Client: My target is a STAS domain-containing protein from Actinomycetes: MSEPFPPPQAELCSVRRERQAVRLRGDIDLVNAAEIADRLVAEVEAGAWHLDLSEVDYCGVAGLRALLAACDALRARGGTLRLTCSPSVLRALEICELNRAGLELVAADPAGGEEAGW

The starting binder is a nanobody, numbered sequentially: QVQLVESGGGLVQTGDSLRLSCAASGRTDRILTMGWFRQAPGKERELVAAITTIGGSTYYADFAKGRFTISRDNAKNMLYLRMSSLKPEDTAVYYCAANNTTSGLDDPEKYKYWGQGTQVTVSS

Backbone model:
């Protein structure tokens, strides 16, 4: 498993389109959530249907709203948005008891070999 | 590793109610979906009902709608199936299942963890 990405800046959330997925890394909170929402909606409108949030360390309420904006954009086109979620994103979703049609959740595998079998 | 143990099956009469229970243990923090499946002799395993662990969304097979209720106690890691108005065609082995995704709720091949099953027999 390739672990390293380019070193992230501590205050950044990187967003990178990878084929039909968008990979996010870092923190999503009030200060960056609007920009992230706009970017994710644009990527969904350009054909993405999977958000890889396995490297998201923090996602506040504003971050959840950004994810829901992407979900709504894809649902309007008849699609289902897949979220591969870090433990912190799963926790945020659980606390908010989020129940939105058009979301498919996947629990991200932990680093290392615990889920190495396929 | 997740372990699932069903209980509550038995012999009942047409029209009776029955509640099945499933105790989950192990690495349950990554379980996003739990469900009940059933298999009658000579038939394929089929979904009865499923529930998501976040948000509590439920999905029911058509034969179960209005008669069966799936529920979950998150604190105790328990899954339940309350079955009412039972009919002889509900006779089957009932299985508890779990997975780490919310996709494919009705597809038994998508579920990673399975219990041993509990027999439900409904007589005329």
């Amino acid at each position: 498993m390739s672990e390293p990405f380019p070193p992230p800046q501590a205050e950044l959330c990187s967003v990178r389109r990878e084929r039909q997925a968008v990979r996010l890394r870092g923190d999503i909170d009030l200060v960056n959530a609007a920009e992230i929402a706009d970017r994710l909606v644009a990527e969904v409108e350009a054909g993405a249907w999977h958000l890889d949030l396995s490297e998201v360390d923090y996602c506040g309420v504003a971050g959840l709203r950004a994810l829901l904006a992407a979900c709504d954009a894809l649902r309007a086109r008849g699609g289902t948005l897949r979220l591969t979620c870090s433990p912190s994103v799963l926790r945020a979703l659980e606390i908010c008891e989020l129940n939105r049609a058009g979301l498919e959740l996947v629990a991200a595998d932990p680093a290392g070999g615990e889920e190495a079998g396929w | 590793q997740v372990q699932l143990v069903e209980s509550g099956g038995g012999l009942v009469q047409t029209g009776d109610s029955l509640r099945l229970s499933c105790a989950a243990s192990g690495r349950t923090d990554r379980i996003l979906t739990m469900g009940w499946f059933r298999q009658a002799p000579g038939k394929e395993r089929e979904l009865v009902a499923a529930i998501t662990t976040i948000g509590g969304s439920t999905y029911y097979a058509d034969f179960a709608k209005g008669r069966f209720t799936i529920s979950r106690d998150n604190a105790k890691n328990m899954l339940y199936l309350r079955m009412s108005s039972l009919k002889p065609e509900d006779t089957a082995v009932y299985y508890c299942a779990a997975n780490n995704t919310t996709s494919g709720l009705d597809d038994p091949e998508k579920y990673k963890y399975w219990g041993q099953g509990t027999q439900v027999t409904v007589s005329s």

How does it sit?

Consultant: Every structure and outcome here is computed, not measured. The binder's CDR3 runs along a target strand, with N100 and T102 pairing backbone to backbone with target A107 and L105. Binder L32 nestles among target L90, L105, V106 and A107, and binder I54 rests against helical L93 and E94. Binder R27 forms a salt bridge with target E114.

Client: Rate I54->Y with T101->H as a change to binding.

Consultant: Very harmful, the predictions say. Binder I54 lay against the target helix, while T101 hydrogen-bonded to target L105's backbone and touched V106. The mutant has no reliable pose. The rings may be too bulky, but either could be responsible.

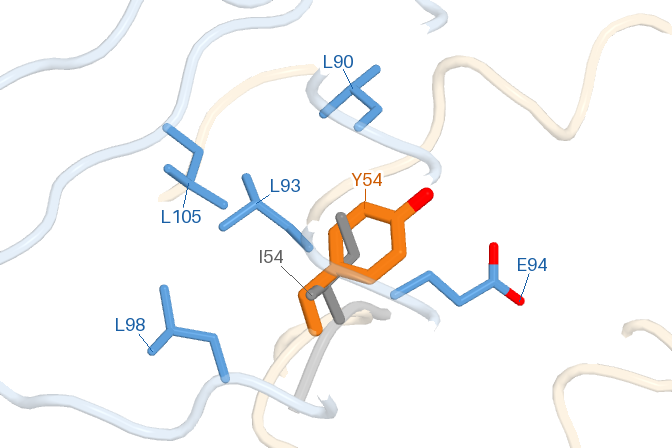
Binder I54->Y near target L93 and E94, with the old side chain gray, the new orange and target residues blue. The close-ups each come from a single predicted structure, whose polar contacts are dashed; the description keeps to bonds found in a majority of the models.

Client: How does S57->E stack up against the starting design?

Consultant: Roughly level in predicted binding. Binder S57, in CDR2, hydrogen-bonds to target N99, whereas glutamate only grazes it. That bond appears dispensable.

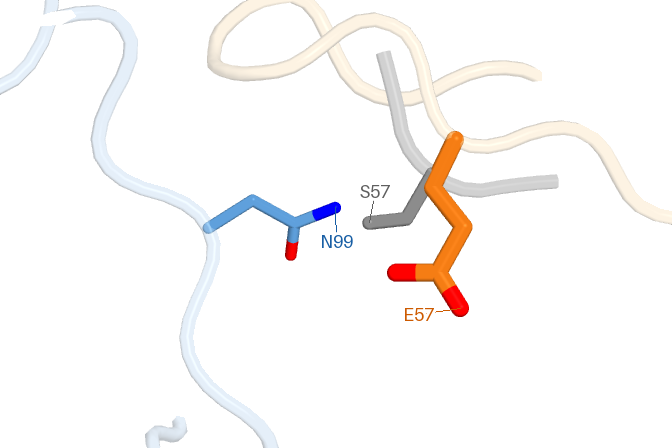
Binder S57->E beside target N99.

Client: How do L32->W and S103->K alter the interaction?

Consultant: It is predicted to be greatly diminished, with no dependable pose. Binder L32 filled a hydrophobic patch, and S103 hydrogen-bonded to target E104. Lysine could in principle pair with that glutamate, while tryptophan may overfill the patch, but their effects can't be separated.

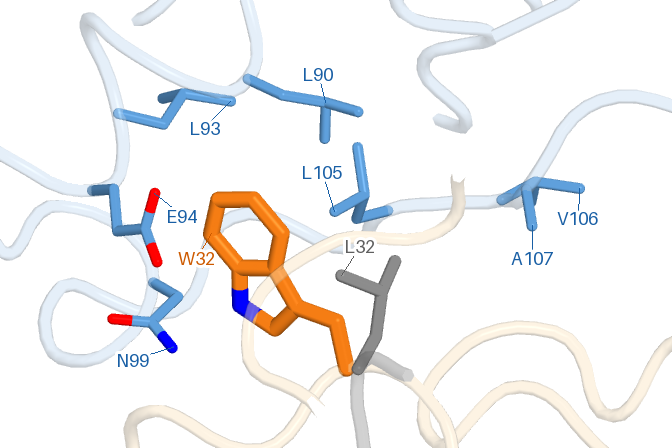
Binder L32->W among target L90, L105, V106 and A107.

Client: Rate R30->V, L32->I, I54->L and K112->N together.

Consultant: Very harmful, most likely, as the model finds no convincing pose. Binder R30 touched target A107 and P110 and bonded to A108's backbone, while K112 only brushed E115. The swaps at binder 32 and 54 keep size but change branching, so shape may matter there, though no substitution is isolated.

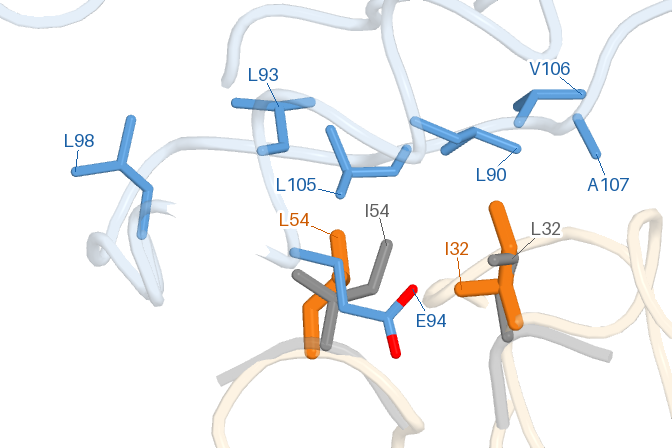
Binder L32->I and I54->L near target L90, L93, E94 and L105.

Client: How does R30->G with N100->R compare?

Consultant: Ahead in predicted binding, so this becomes the current lead. Glycine gives up binder R30's contacts, only skimming target L90 and A107. Binder R100 keeps the backbone pairing with A107, lies against that residue and adds hydrogen bonds to the A107 and A108 backbone. One arginine seems to take over the other's job.

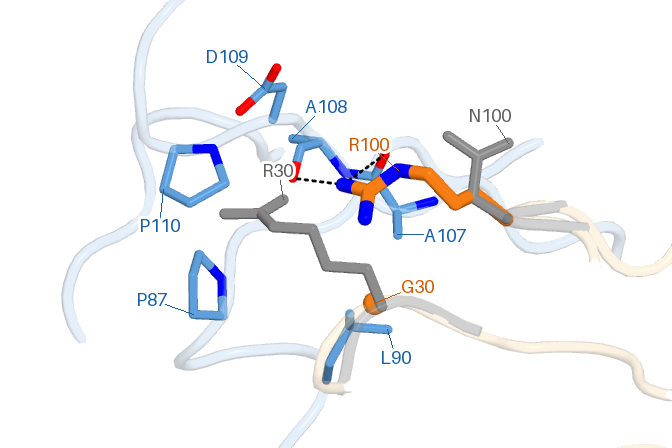
Binder N100->R and R30->G around target A107, A108 and P110.

Client: What do D29->E, I54->Y, G55->M and S103->T do to the interaction?

Consultant: They are expected to weaken it severely, and no trustworthy pose emerges. Binder D29 and G55 hardly reached target L90 and N99, respectively, whereas I54 contacted the helix and S103 bonded to E104. Tyrosine at 54 is again suspect, but again has company.

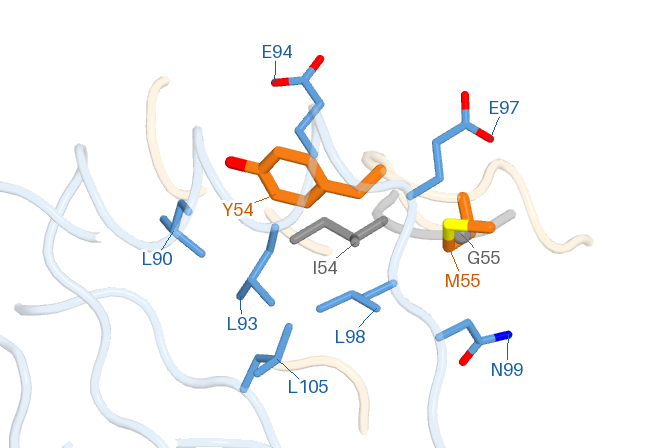
Binder I54->Y and G55->M near target L93, E94 and N99.

Client: Rate D29->L alone.

Consultant: Neutral, most likely, for modelled binding. In CDR1, the aspartate's faint touch on target L90 gives way to leucine resting on P87. A nonpolar side chain suits proline's ring, but the contact brings no clear gain, and the current lead stays.

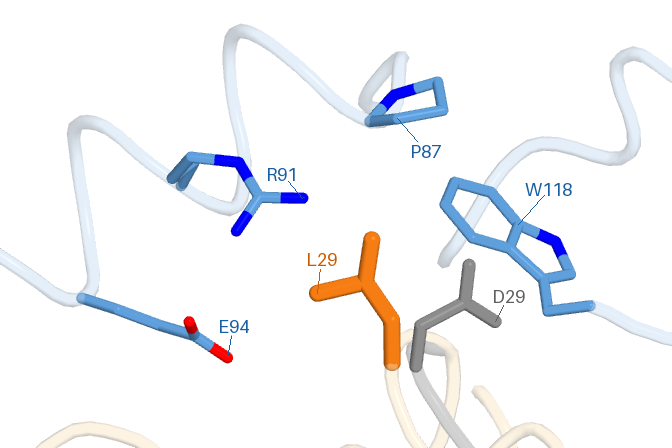
Binder D29->L near target P87, R91 and W118.

Client: How does D29->L with S57->I, S103->G and L105->M stack up?

Consultant: Ahead, by prediction, and all are carried forward. Binder L29 meets target P87, I57 trades serine's hydrogen bond for close contact with N99, and G103 largely releases E104. Binder position 105 has no consistent contact either way. Unchanged binder I54 now also touches target E97 and N99, with a backbone hydrogen bond to N99. A snugger CDR2 may explain the gain, but no single substitution earns the credit.

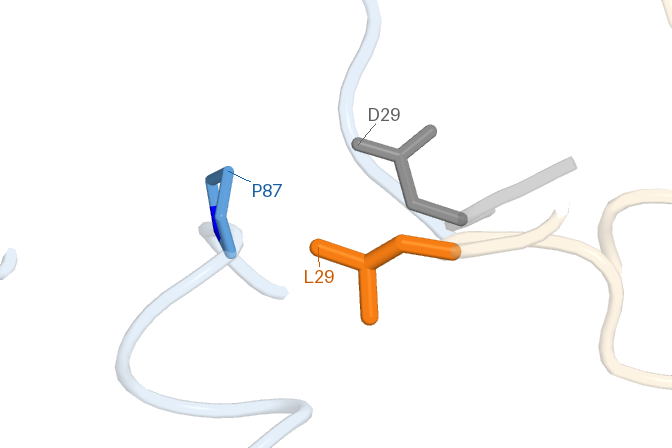
Binder D29->L beside target P87.

Client: How do R27->E and L32->H alter the interaction?

Consultant: It is sharply diminished in the predictions, leaving no credible pose. In the current lead, binder R27 lies against target G117 and W118, and L32 occupies its hydrophobic patch. Glutamate brings negative charge near an acidic tail, and histidine puts a polar ring among nonpolar residues. Either could hurt.

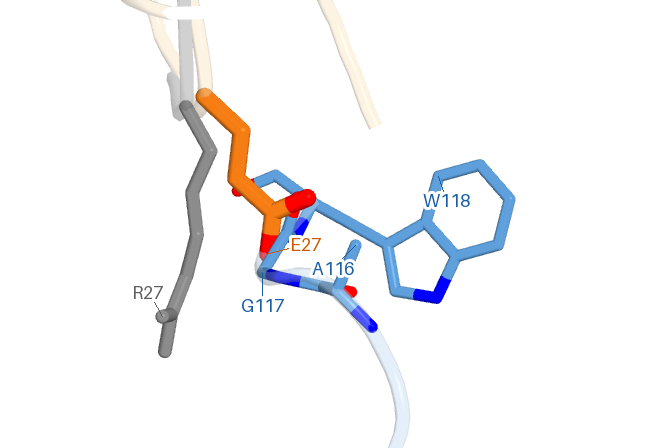
Binder R27->E, overlaid on the earlier design's pose, near target G117 and W118.

Client: Rate R100->W.

Consultant: Harmful to binding, the model suggests. Tryptophan keeps the backbone pairing with target A107 and reaches P110, but loses arginine's snug contact with A107 and its bond to A108's backbone. Binder R27 also leaves target W118. A large ring apparently can't replace arginine's flexible, hydrogen-bonding reach.

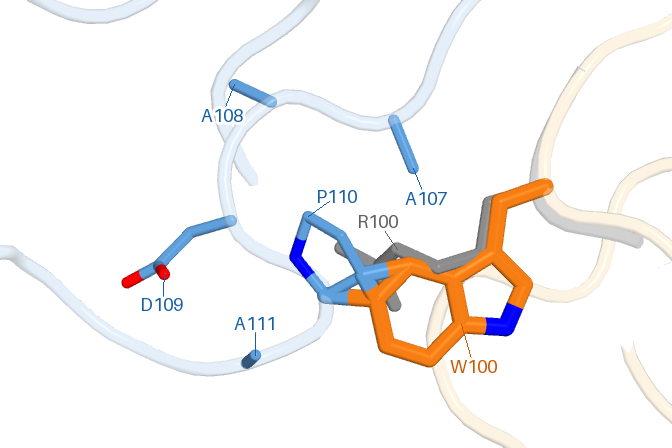
Binder R100->W near target A107, A108 and P110.

Client: How does G30->L with K112->F compare with the current lead?

Consultant: Behind it in predicted binding. Both gain contacts where there was little: binder L30 with target A107 and D109, and binder F112 with W118. However, binder R27 loses W118, and R100 loses its side-on contact with A107 and its bond to A108. The newcomers may displace more useful partners.

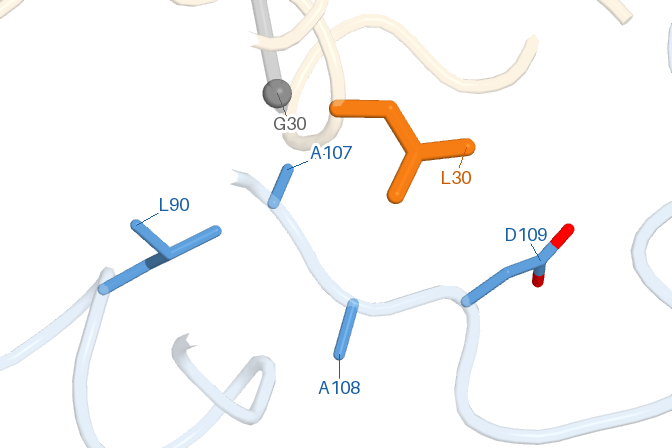
Binder G30->L near target A107, A108 and D109.

Client: What do R100->I and T101->I do to the interaction?

Consultant: It is predicted to be much weaker, and the pose moves. Binder I100 still pairs with and touches target A107 but drops the A108 bond. Binder T101 hydrogen-bonded to target E104 and L105's backbone, whereas I101 merely leans on E104 and V106. This strand edge seems to need polar partners.

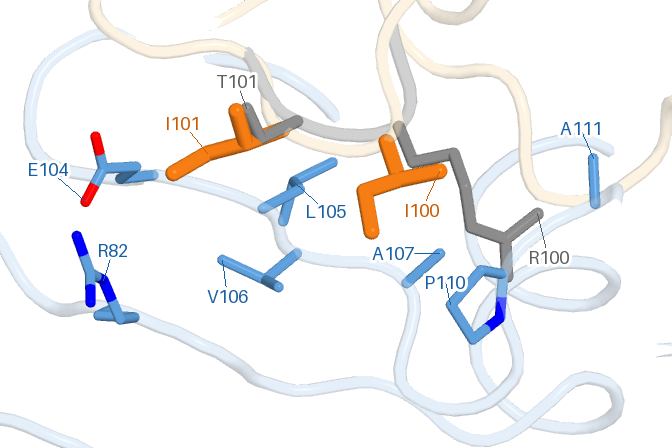
Binder R100->I and T101->I along target E104, L105, V106 and A107.

Client: Rate R100->N, restoring the original residue.

Consultant: Harmful, most likely, to computed binding. Only the backbone pairing with target A107 survives, presumably because asparagine is too short to reach A108. This isolates arginine's contribution in the current lead: every replacement tried here lacks that A108 bond.

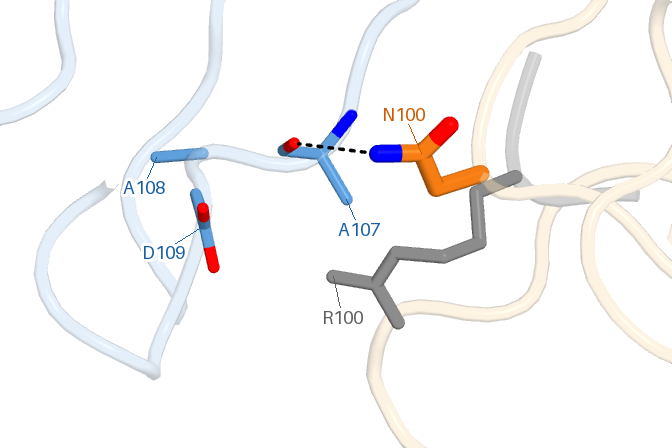
Binder R100->N near target A107 and A108.

Client: How does P108->A stack up?

Consultant: Roughly level in the predictions, so it isn't kept. At this binder CDR3 position, neither proline nor alanine makes lasting contact with the target.

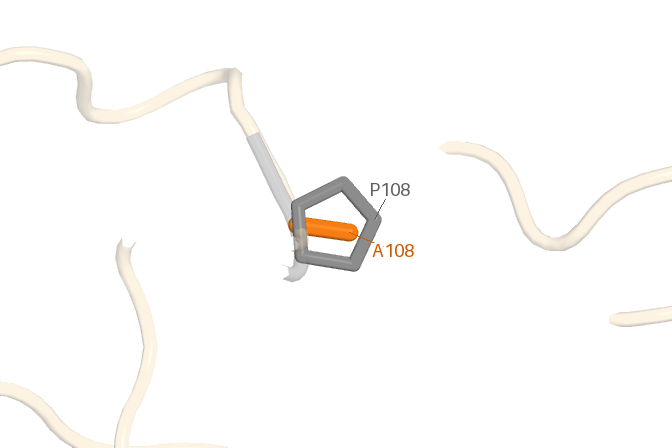
Binder P108->A, with no target residue close enough to draw.

Client: How does T52->H alter the interaction?

Consultant: It is predicted to be enhanced, and the substitution is kept. Binder T52, in CDR2, scarcely reaches target N99, whereas histidine hydrogen-bonds to it. The longer polar side chain plausibly bridges a gap that threonine cannot.

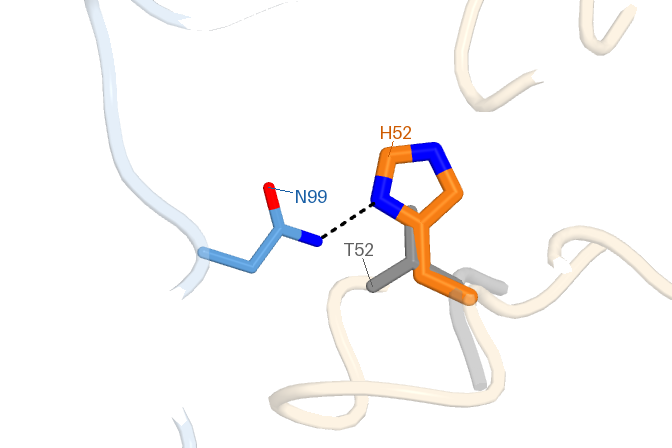
Binder T52->H beside target N99.

Client: Which design comes out best overall?

Consultant: That last mutant, carrying D29->L, R30->G, T52->H, S57->I, N100->R, S103->G and L105->M. Its predicted binding is far better than the starting design's, and its interface is modelled with confidence.

Its sequence is: QVQLVESGGGLVQTGDSLRLSCAASGRTLGILTMGWFRQAPGKERELVAAIHTIGGITYYADFAKGRFTISRDNAKNMLYLRMSSLKPEDTAVYYCAANRTTGGMDDPEKYKYWGQGTQVTVSS

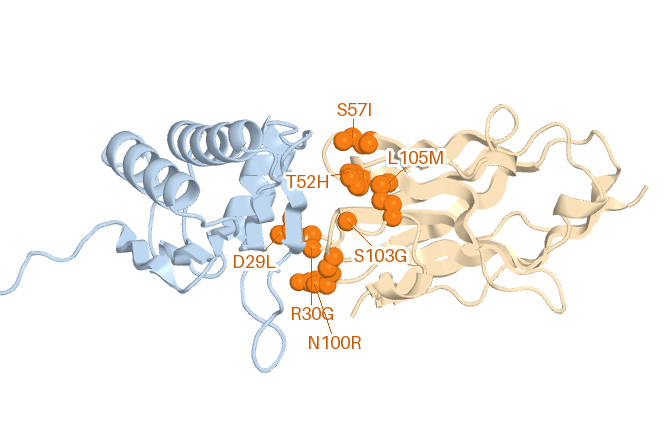
The final complex, target pale blue and binder pale orange, with side chains that differ from the start as orange spheres.

Client: So what does this target want from a binder?

Consultant: The predictions favor backbone pairing between binder residues 100 and 102 and the target strand at L105 to A107. Arginine at binder 100 reaches target A108's backbone, and threonine at 101 bonds to E104 and L105.

They also favor keeping binder L32 on the hydrophobic patch around target L90 and L105, and I54 against the helix. Every mutant changing either loses its pose, though always alongside other substitutions. Target N99 suits a hydrogen-bonding histidine at binder 52, with I54 and I57 close around it. At the rim, binder R27 lies against target E114 and W118, and L29 against P87, R91 and W118.

Avoid replacing binder R100 or stripping the polar groups from the strand contact. Be wary of reshaping 32 and 54, reversing the charge at 27, or adding bulk at 30 and 112 together. A new contact is unlikely to help if it costs an established one.